# Sequence edits to a minibinder against an Ilyomonas limi CHRD domain-containing protein

The target was a CHRD domain-containing protein from Ilyomonas limi.

Target sequence: MQKRPMTSLRSGIVLLSAFFCLSTACSKNDDDNNPPATNANFAASLSGSQETPPNAETGTGTLTATYDANSNKLSYTLTWTGLTGAPTAMHFHKGQVGEPGDVEIPIAGFTAAAAGTLTATATVDEDEEEDLMEGHFYVNIHTANYQAGEIRGQVLKQ

Starting binder: MKYEFNVVIGGAAKATAYIANSLDELLEYLGLDKSKIELQYEESKYAFFSYKDGDKEAIITYVIL

Predicted starting complex, target first:
Amino acid sequence: MQKRPMTSLRSGIVLLSAFFCLSTACSKNDDDNNPPATNANFAASLSGSQETPPNAETGTGTLTATYDANSNKLSYTLTWTGLTGAPTAMHFHKGQVGEPGDVEIPIAGFTAAAAGTLTATATVDEDEEEDLMEGHFYVNIHTANYQAGEIRGQVLKQ
Amino acid sequence: MKYEFNVVIGGAAKATAYIANSLDELLEYLGLDKSKIELQYEESKYAFFSYKDGDKEAIITYVIL
Repeated sequence: MQKRPMTSLRSGIVLLSAFFCLSTACSKNDDDNNPPATNANFAASLSGSQETPPNAETGTGTLTATYDANSNKLSYTLTWTGLTGAPTAMHFHKGQVGEPGDVEIPIAGFTAAAAGTLTATATVDEDEEEDLMEGHFYVNIHTANYQAGEIRGQVLKQ
Repeated sequence: MKYEFNVVIGGAAKATAYIANSLDELLEYLGLDKSKIELQYEESKYAFFSYKDGDKEAIITYVIL
């Protein structure tokens, strides 16, 4: 004797309601309705005067980046010079100009020297993509003298 | 919980990144004495430690992933 605990022949009903859901249910403010991100270019100019709190150090940096919406990859080149010491960490942080912000995307593989360059990529999730497009990220370079950051710059769409 | 560490050993040319489940796991992997590490700065997702054991020096930072 064969037992078939078929819970639902209502698959057909579901089938109707599923569609049904026509996805109108999907319009429950699902992010799927947001315009898709497009490819975009970004840049940042880093300085101590942009730090929180600002500092008078004369080191600088630049970031240039390209975002590929098909792969969700941010490809960037970060350069820095004139730091008070080797970078100890680098990150993209979420924050507006003048705001301290949390780390969102760490940066690895940088040269431990007061000047250098790094070319790298980051994979960007949906929330990070939105923040990137809205100019809510800054790139920050930490040193031993400035553990919260020596130079920072807002990452702005070009 | 996972962490991405950056470790800058004194005299090294580059920071080295590690993924680990805790600071203790990283220190054990690197053979560093936990009693020689000192928290210098901390934010909600980020921490900065100094390490010094005689001539062995390092800066260890992490972000919470």

All structures and binding outcomes described here came from computation, not experiment.

Round 1. Per the model, Gln40Val, Phe48Ser and Thr61Asp together probably lowered affinity sharply relative to the starting design, which remained the current lead. No reliable pose emerged. Binder strand residues Phe48 and Thr61 had both rested against target Thr88, with Thr61 also hydrogen bonding to its backbone, whereas Gln40 had only grazed target Gln147. Losing an aromatic ring and placing a charge beside Thr88 may have contributed.

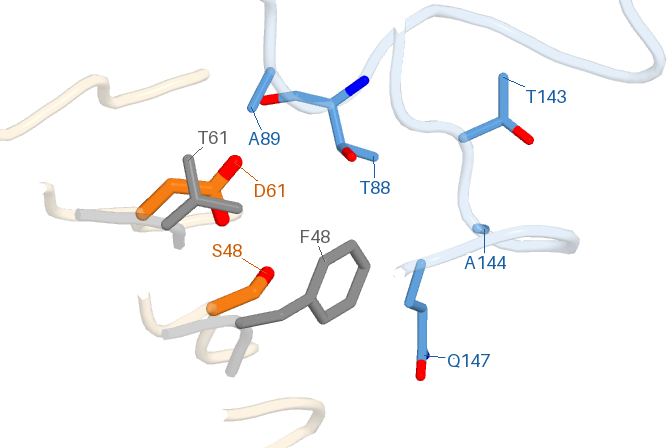
Phe48Ser and Thr61Asp near target Thr88, Ala89 and Gln147, with old side chains gray, new ones orange and target residues blue. The close-ups each come from a single predicted structure, whose polar contacts are dashed; the text follows the consensus of the predictions, so the two can differ.

Round 2. Computationally, the binder carrying Lys14Glu, Gln40Met and Tyr41Trp bound far less favorably than the current lead. Its placement was uncertain. Binder loop residue Lys14 had lightly touched target Gly109 to Ala112, and strand residue Tyr41 had lain against target Gln147 and Ala148. The charge reversal and the larger ring were both plausible causes.

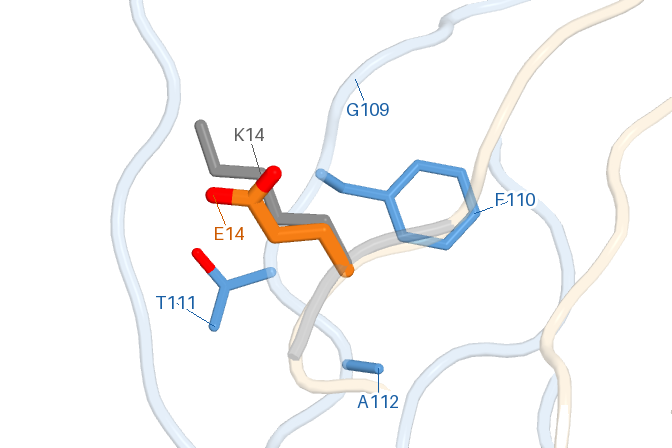
Lys14Glu, overlaid on the earlier pose, near target Gly109 to Ala112.

Round 3. There was reason to expect that Ser44Asp made binding weaker. The binder's loop serine had hydrogen bonded to target Asp102. Aspartate replaced that bond with a close approach of two negative charges, so repulsion was the likely cause.

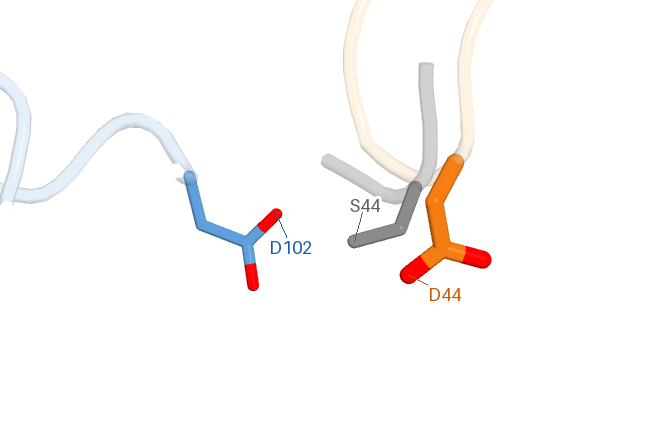
Ser44Asp beside target Asp102.

Round 4. With Ala15Thr, Gln40Tyr and Tyr41Ile, predicted binding suffered severely. The model found no dependable arrangement. Binder loop residue Ala15 had nestled against target Phe110, sharing a backbone hydrogen bond with it. A branched threonine may have crowded that contact, although the loss of the Tyr41 ring beside target Gln147 could also have mattered.

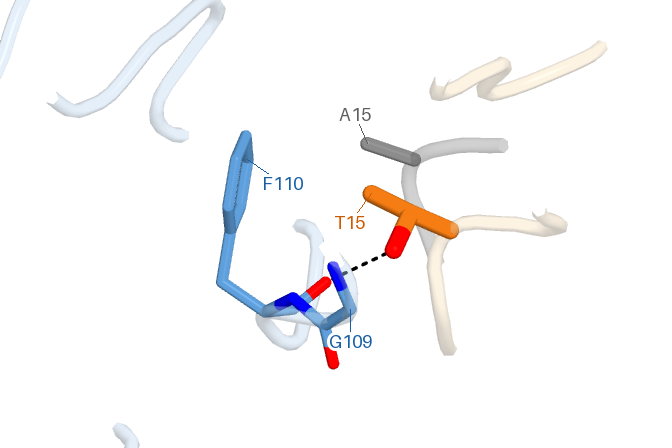
Ala15Thr near target Gly109 and Phe110.

Round 5. Modelled binding under Ala15Arg was greatly impaired. This edit alone left the complex without a credible pose. Backbone pairing held binder position 15 close to target Phe110, presumably leaving little room for a long, charged side chain.

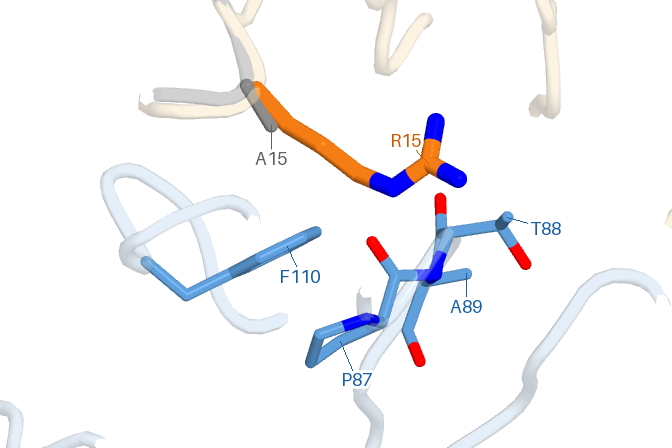
Ala15Arg, overlaid on the earlier pose, near target Pro87, Thr88, Ala89 and Phe110.

Round 6. Val8Ile, when placed in the current lead, shifted predicted binding favorably and was carried forward. Valine, on the binder's first strand, had only skimmed target Pro87, Thr88 and Ala112. Isoleucine made firm contact with Ala112, suggesting that its extra carbon filled a small nonpolar gap.

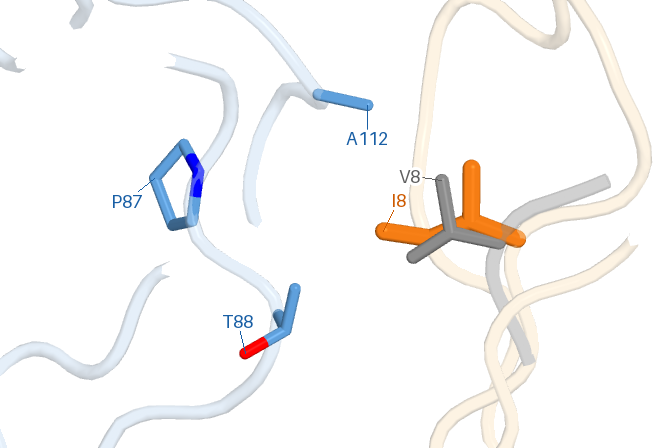
Val8Ile near target Pro87, Thr88 and Ala112, with the old binder overlaid on the new pose.

Round 7. Per the model, Ala15Ser, Ala17Pro and Phe48Ala probably boosted affinity, and all three were retained. Binder Ser15 kept the pairing with target Phe110 and added hydrogen bonds to the backbone of Gly109 and Phe110. Pro17 settled against target Ala108, while Ala48 gave up the contacts with target Thr88, Ala144 and Gln147.

The pose shifted: binder Asn6 left target Phe110 and hydrogen bonded to the Ile107 backbone, Ile8 reached Phe110, and Ser44 and Thr61 lost their hydrogen bonds to the target. A closer fit along target Ile107 to Phe110 may have outweighed the losses, but no single edit could be credited.

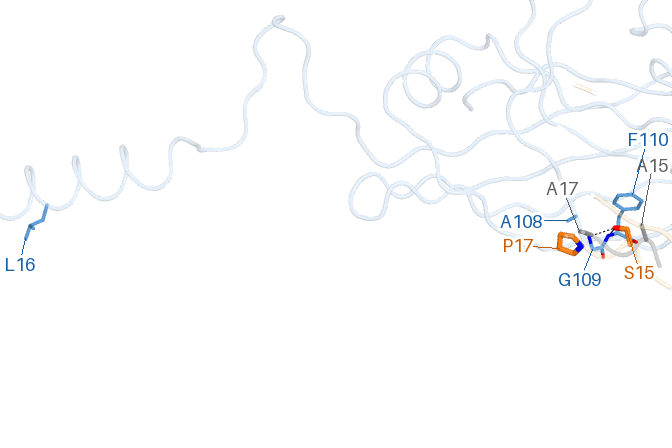
Ala15Ser and Ala17Pro near target Leu16, Ala108, Gly109 and Phe110.

Round 8. Computationally, the binder carrying Ile8Tyr, Ser15Leu and Tyr41Gln bound much less favorably than the current lead. It could not be placed reliably. Binder Ile8 and Ser15 had both adjoined target Phe110, where larger residues may not have fitted. Leucine also lacked the serine hydroxyl, and glutamine removed the ring beside target Gln147 and Ala148.

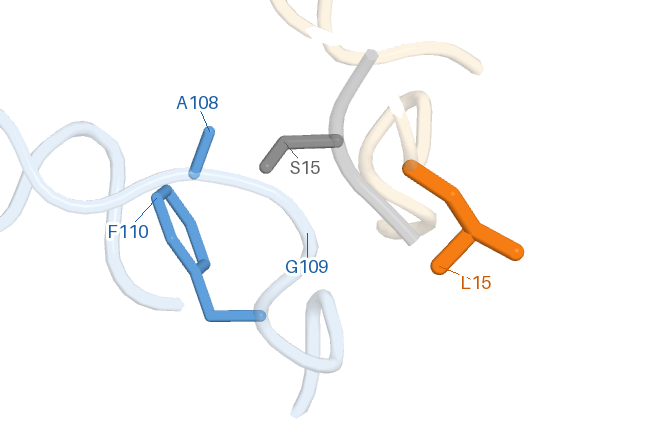
Ser15Leu, overlaid on the earlier pose, near target Ala108 to Phe110.

Round 9. There was reason to expect that Ala13Lys, Ser15Leu and Tyr46His made binding far weaker. No stable pose was identified. Binder Ala13 had paired with the backbone of target Ala112, so two edits added bulk to the loop that lay along the target's main chain. Strand residue Tyr46 had covered target Ala89, His91, Val103 and His142, a patch possibly less suited to the smaller, more polar histidine.

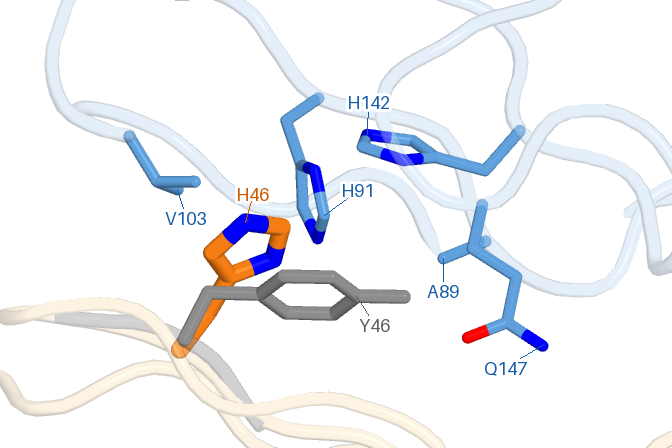
Tyr46His, overlaid on the earlier pose, near target Ala89, His91, Val103 and His142.

Round 10. With Lys14Phe, Ser15Glu and Ile59Ser, modelled binding suffered heavily. Binder positions 14 and 15 lost steady contact with the target, and Asn6 lost its bond to the target Ile107 backbone. Strand residue Ser59 only brushed target Thr88, which isoleucine had met firmly. Glutamate, unable to donate hydrogen bonds as serine had, may have helped dislodge the loop.

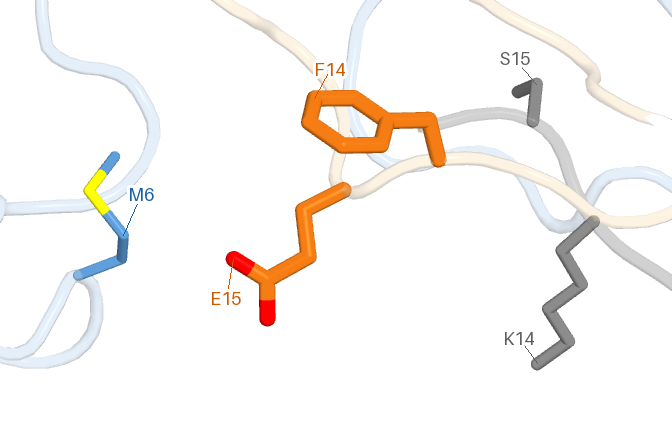
Ser15Glu and Lys14Phe near target Met6, with the old binder overlaid on the new pose.

Round 11. Predicted binding under Lys14Asp, Ser44Gly and Lys45Arg was badly impaired. Binder Asp14 traded contact with target Gly109 and Phe110 for a hydrogen bond to Thr111. Arg45 bonded to the target Val103 backbone instead of lying against Asp102, and Gly44 made no lasting contact. The pose moved and binder Ile8 left target Phe110, so the new bonds apparently did not make up for lost packing.

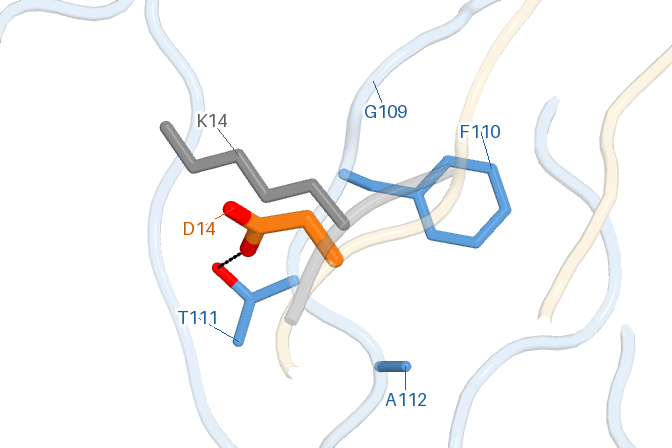
Lys14Asp near target Gly109 to Ala112.

Round 12. Lys14Tyr, Ser15Ala and Val63Ile, when placed in the current lead, shifted computed binding very unfavorably. Binder Tyr14 and Ala15 retained only a glancing contact with target Gly109, and the backbone bonds to target Phe110 and Ile107 disappeared. Strand residue Ile63 added target His91 to its neighbors Val103 and Pro106. Because alanine at position 15 had supported the pairing earlier, the other edits were the likelier causes.

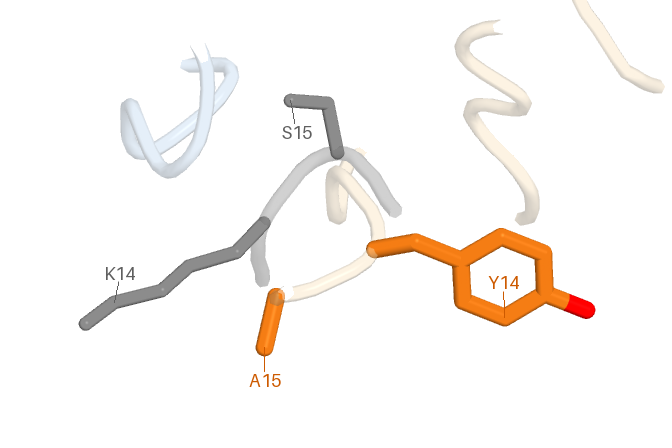
Ser15Ala and Lys14Tyr, with the old binder overlaid on the new pose and no target residue close enough to draw.

Round 13. Per the model, Ser15Trp, Tyr46Leu and Thr61His probably lowered affinity substantially. The pose was unresolved. Tryptophan put a bulky ring where binder Ser15 had fitted against target Phe110. The other edits changed both binder residues touching target Ala89, removing one ring and introducing another, and may have spoiled that fit too.

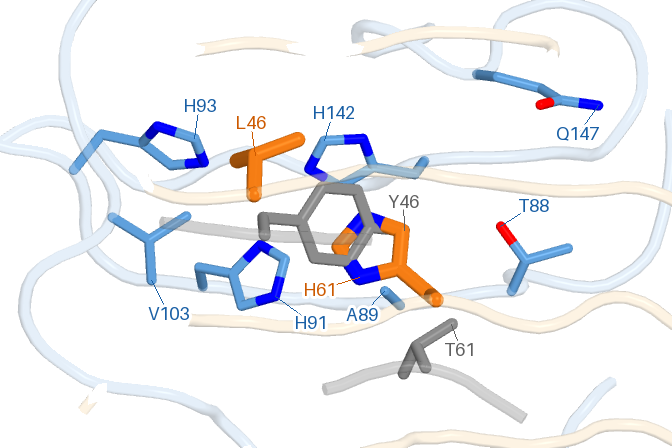
Tyr46Leu and Thr61His near target Thr88, Ala89, His91 and His142.

Round 14. Computationally, the binder carrying Glu4Asn, Ser15Ala and Tyr46Phe bound favorably compared with the current lead and replaced it. Binder Ala15 kept its backbone pairing with target Phe110, and Phe46 still covered target Ala89, His91 and His142, so neither hydroxyl appeared essential. Strand residue Asn4 touched target Pro106 more lightly than glutamate had.

Elsewhere, binder Thr61 regained its bond to the target Thr88 backbone, and Asn6 returned to target Phe110 as Ile8 left it. These adjustments may explain the gain, although no edit was isolated.

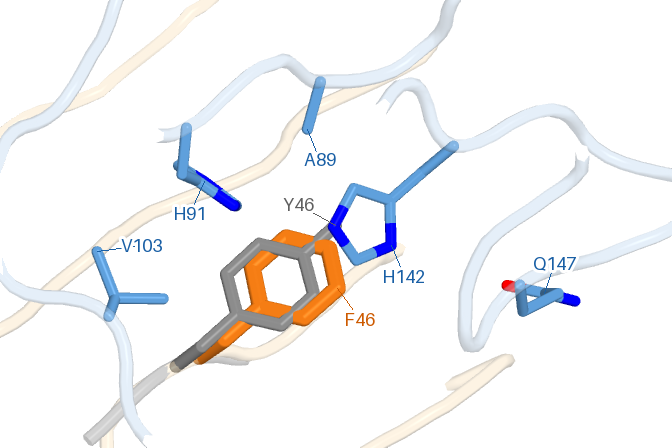
Tyr46Phe near target Ala89, His91, Val103 and His142.

Round 15. There was reason to expect that Asn4Asp, Ala15Asp and Lys45Ser made binding much weaker. Binder Asp4 met target Pro106, and Asp15 kept the loop pairing with added backbone contacts at target Gly109 and Phe110. However, Ser45 scarcely reached target Asp102, binder Asn6 and Lys14 left Phe110, and Thr61 lost its backbone bond. The contacts only partly explained so large a drop; burying a carboxylate and removing a positive charge near Asp102 may both have been costly.

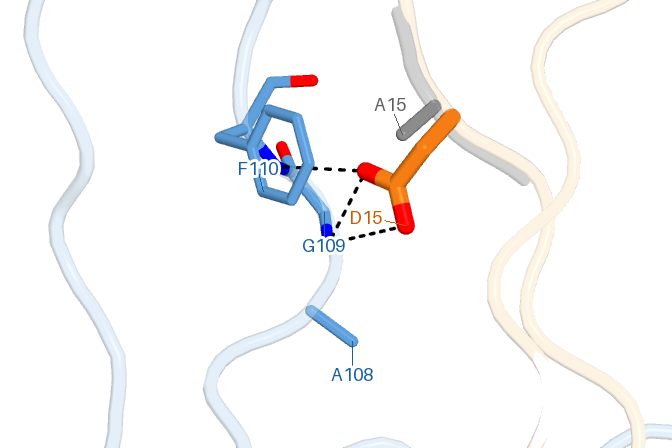
Ala15Asp near target Ala108 to Phe110.

Round 16. With Ala12Ile, Gln40Glu and Glu43Pro, predicted binding suffered greatly. No trustworthy pose remained. These binder residues had been peripheral, near target Ala112, Gln147 and His93, respectively, so their contacts did not explain the result. Proline may have distorted the binder strand containing position 43.

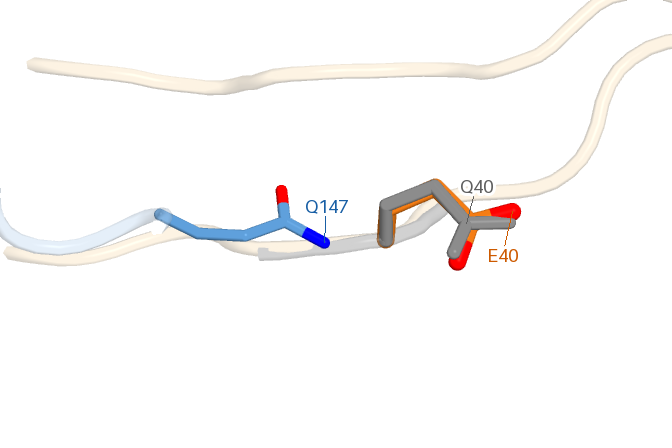
Gln40Glu, overlaid on the earlier pose, near target Gln147.

The best design came from round 14. It carried Glu4Asn, Val8Ile, Ala17Pro, Tyr46Phe and Phe48Ala, with position 15 restored to alanine. It had a confidently modelled interface and was predicted to bind far better than the starting design.

Final binder: MKYNFNVIIGGAAKATPYIANSLDELLEYLGLDKSKIELQYEESKFAAFSYKDGDKEAIITYVIL

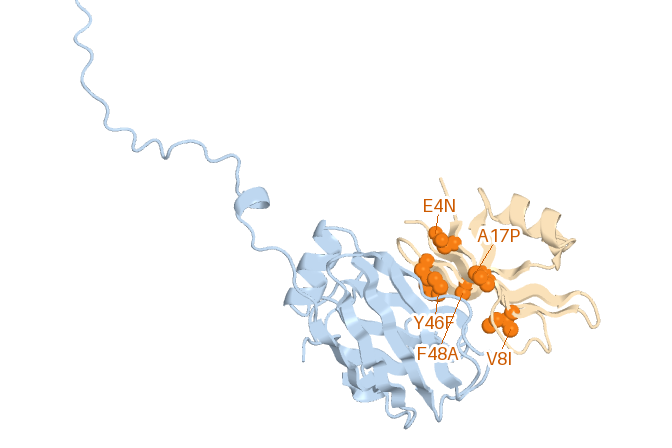
The whole final complex, with the target pale blue, the binder pale orange and side chains that differ from the start as orange spheres.

Overall, the predictions favored a close fit along target Ile107 to Ala112. Binder Ala13 and Ala15 supplied backbone pairing, with position 15 best kept to alanine or serine. Asn6 hydrogen bonded to the target backbone, while Ile8, Pro17 and Lys14 provided packing. Only Val8Ile was shown to help on its own.

Across the rest of the interface, the favored designs held a phenylalanine or tyrosine at binder position 46 over target Ala89, His91 and His142, and Tyr41 against target Gln147 and Ala148. They kept Ile59 and Thr61 at target Thr88, Lys45 at Asp102, and nonpolar Val63 and Leu65 around Val103. The Phe48 ring was dispensable in combination with other edits.

The predictions argued most directly against arginine at binder position 15 and a negative charge facing target Asp102. They also disfavored other bulky or charged residues at position 15 and replacement of Lys14 or Tyr41, although that evidence came only from combined edits.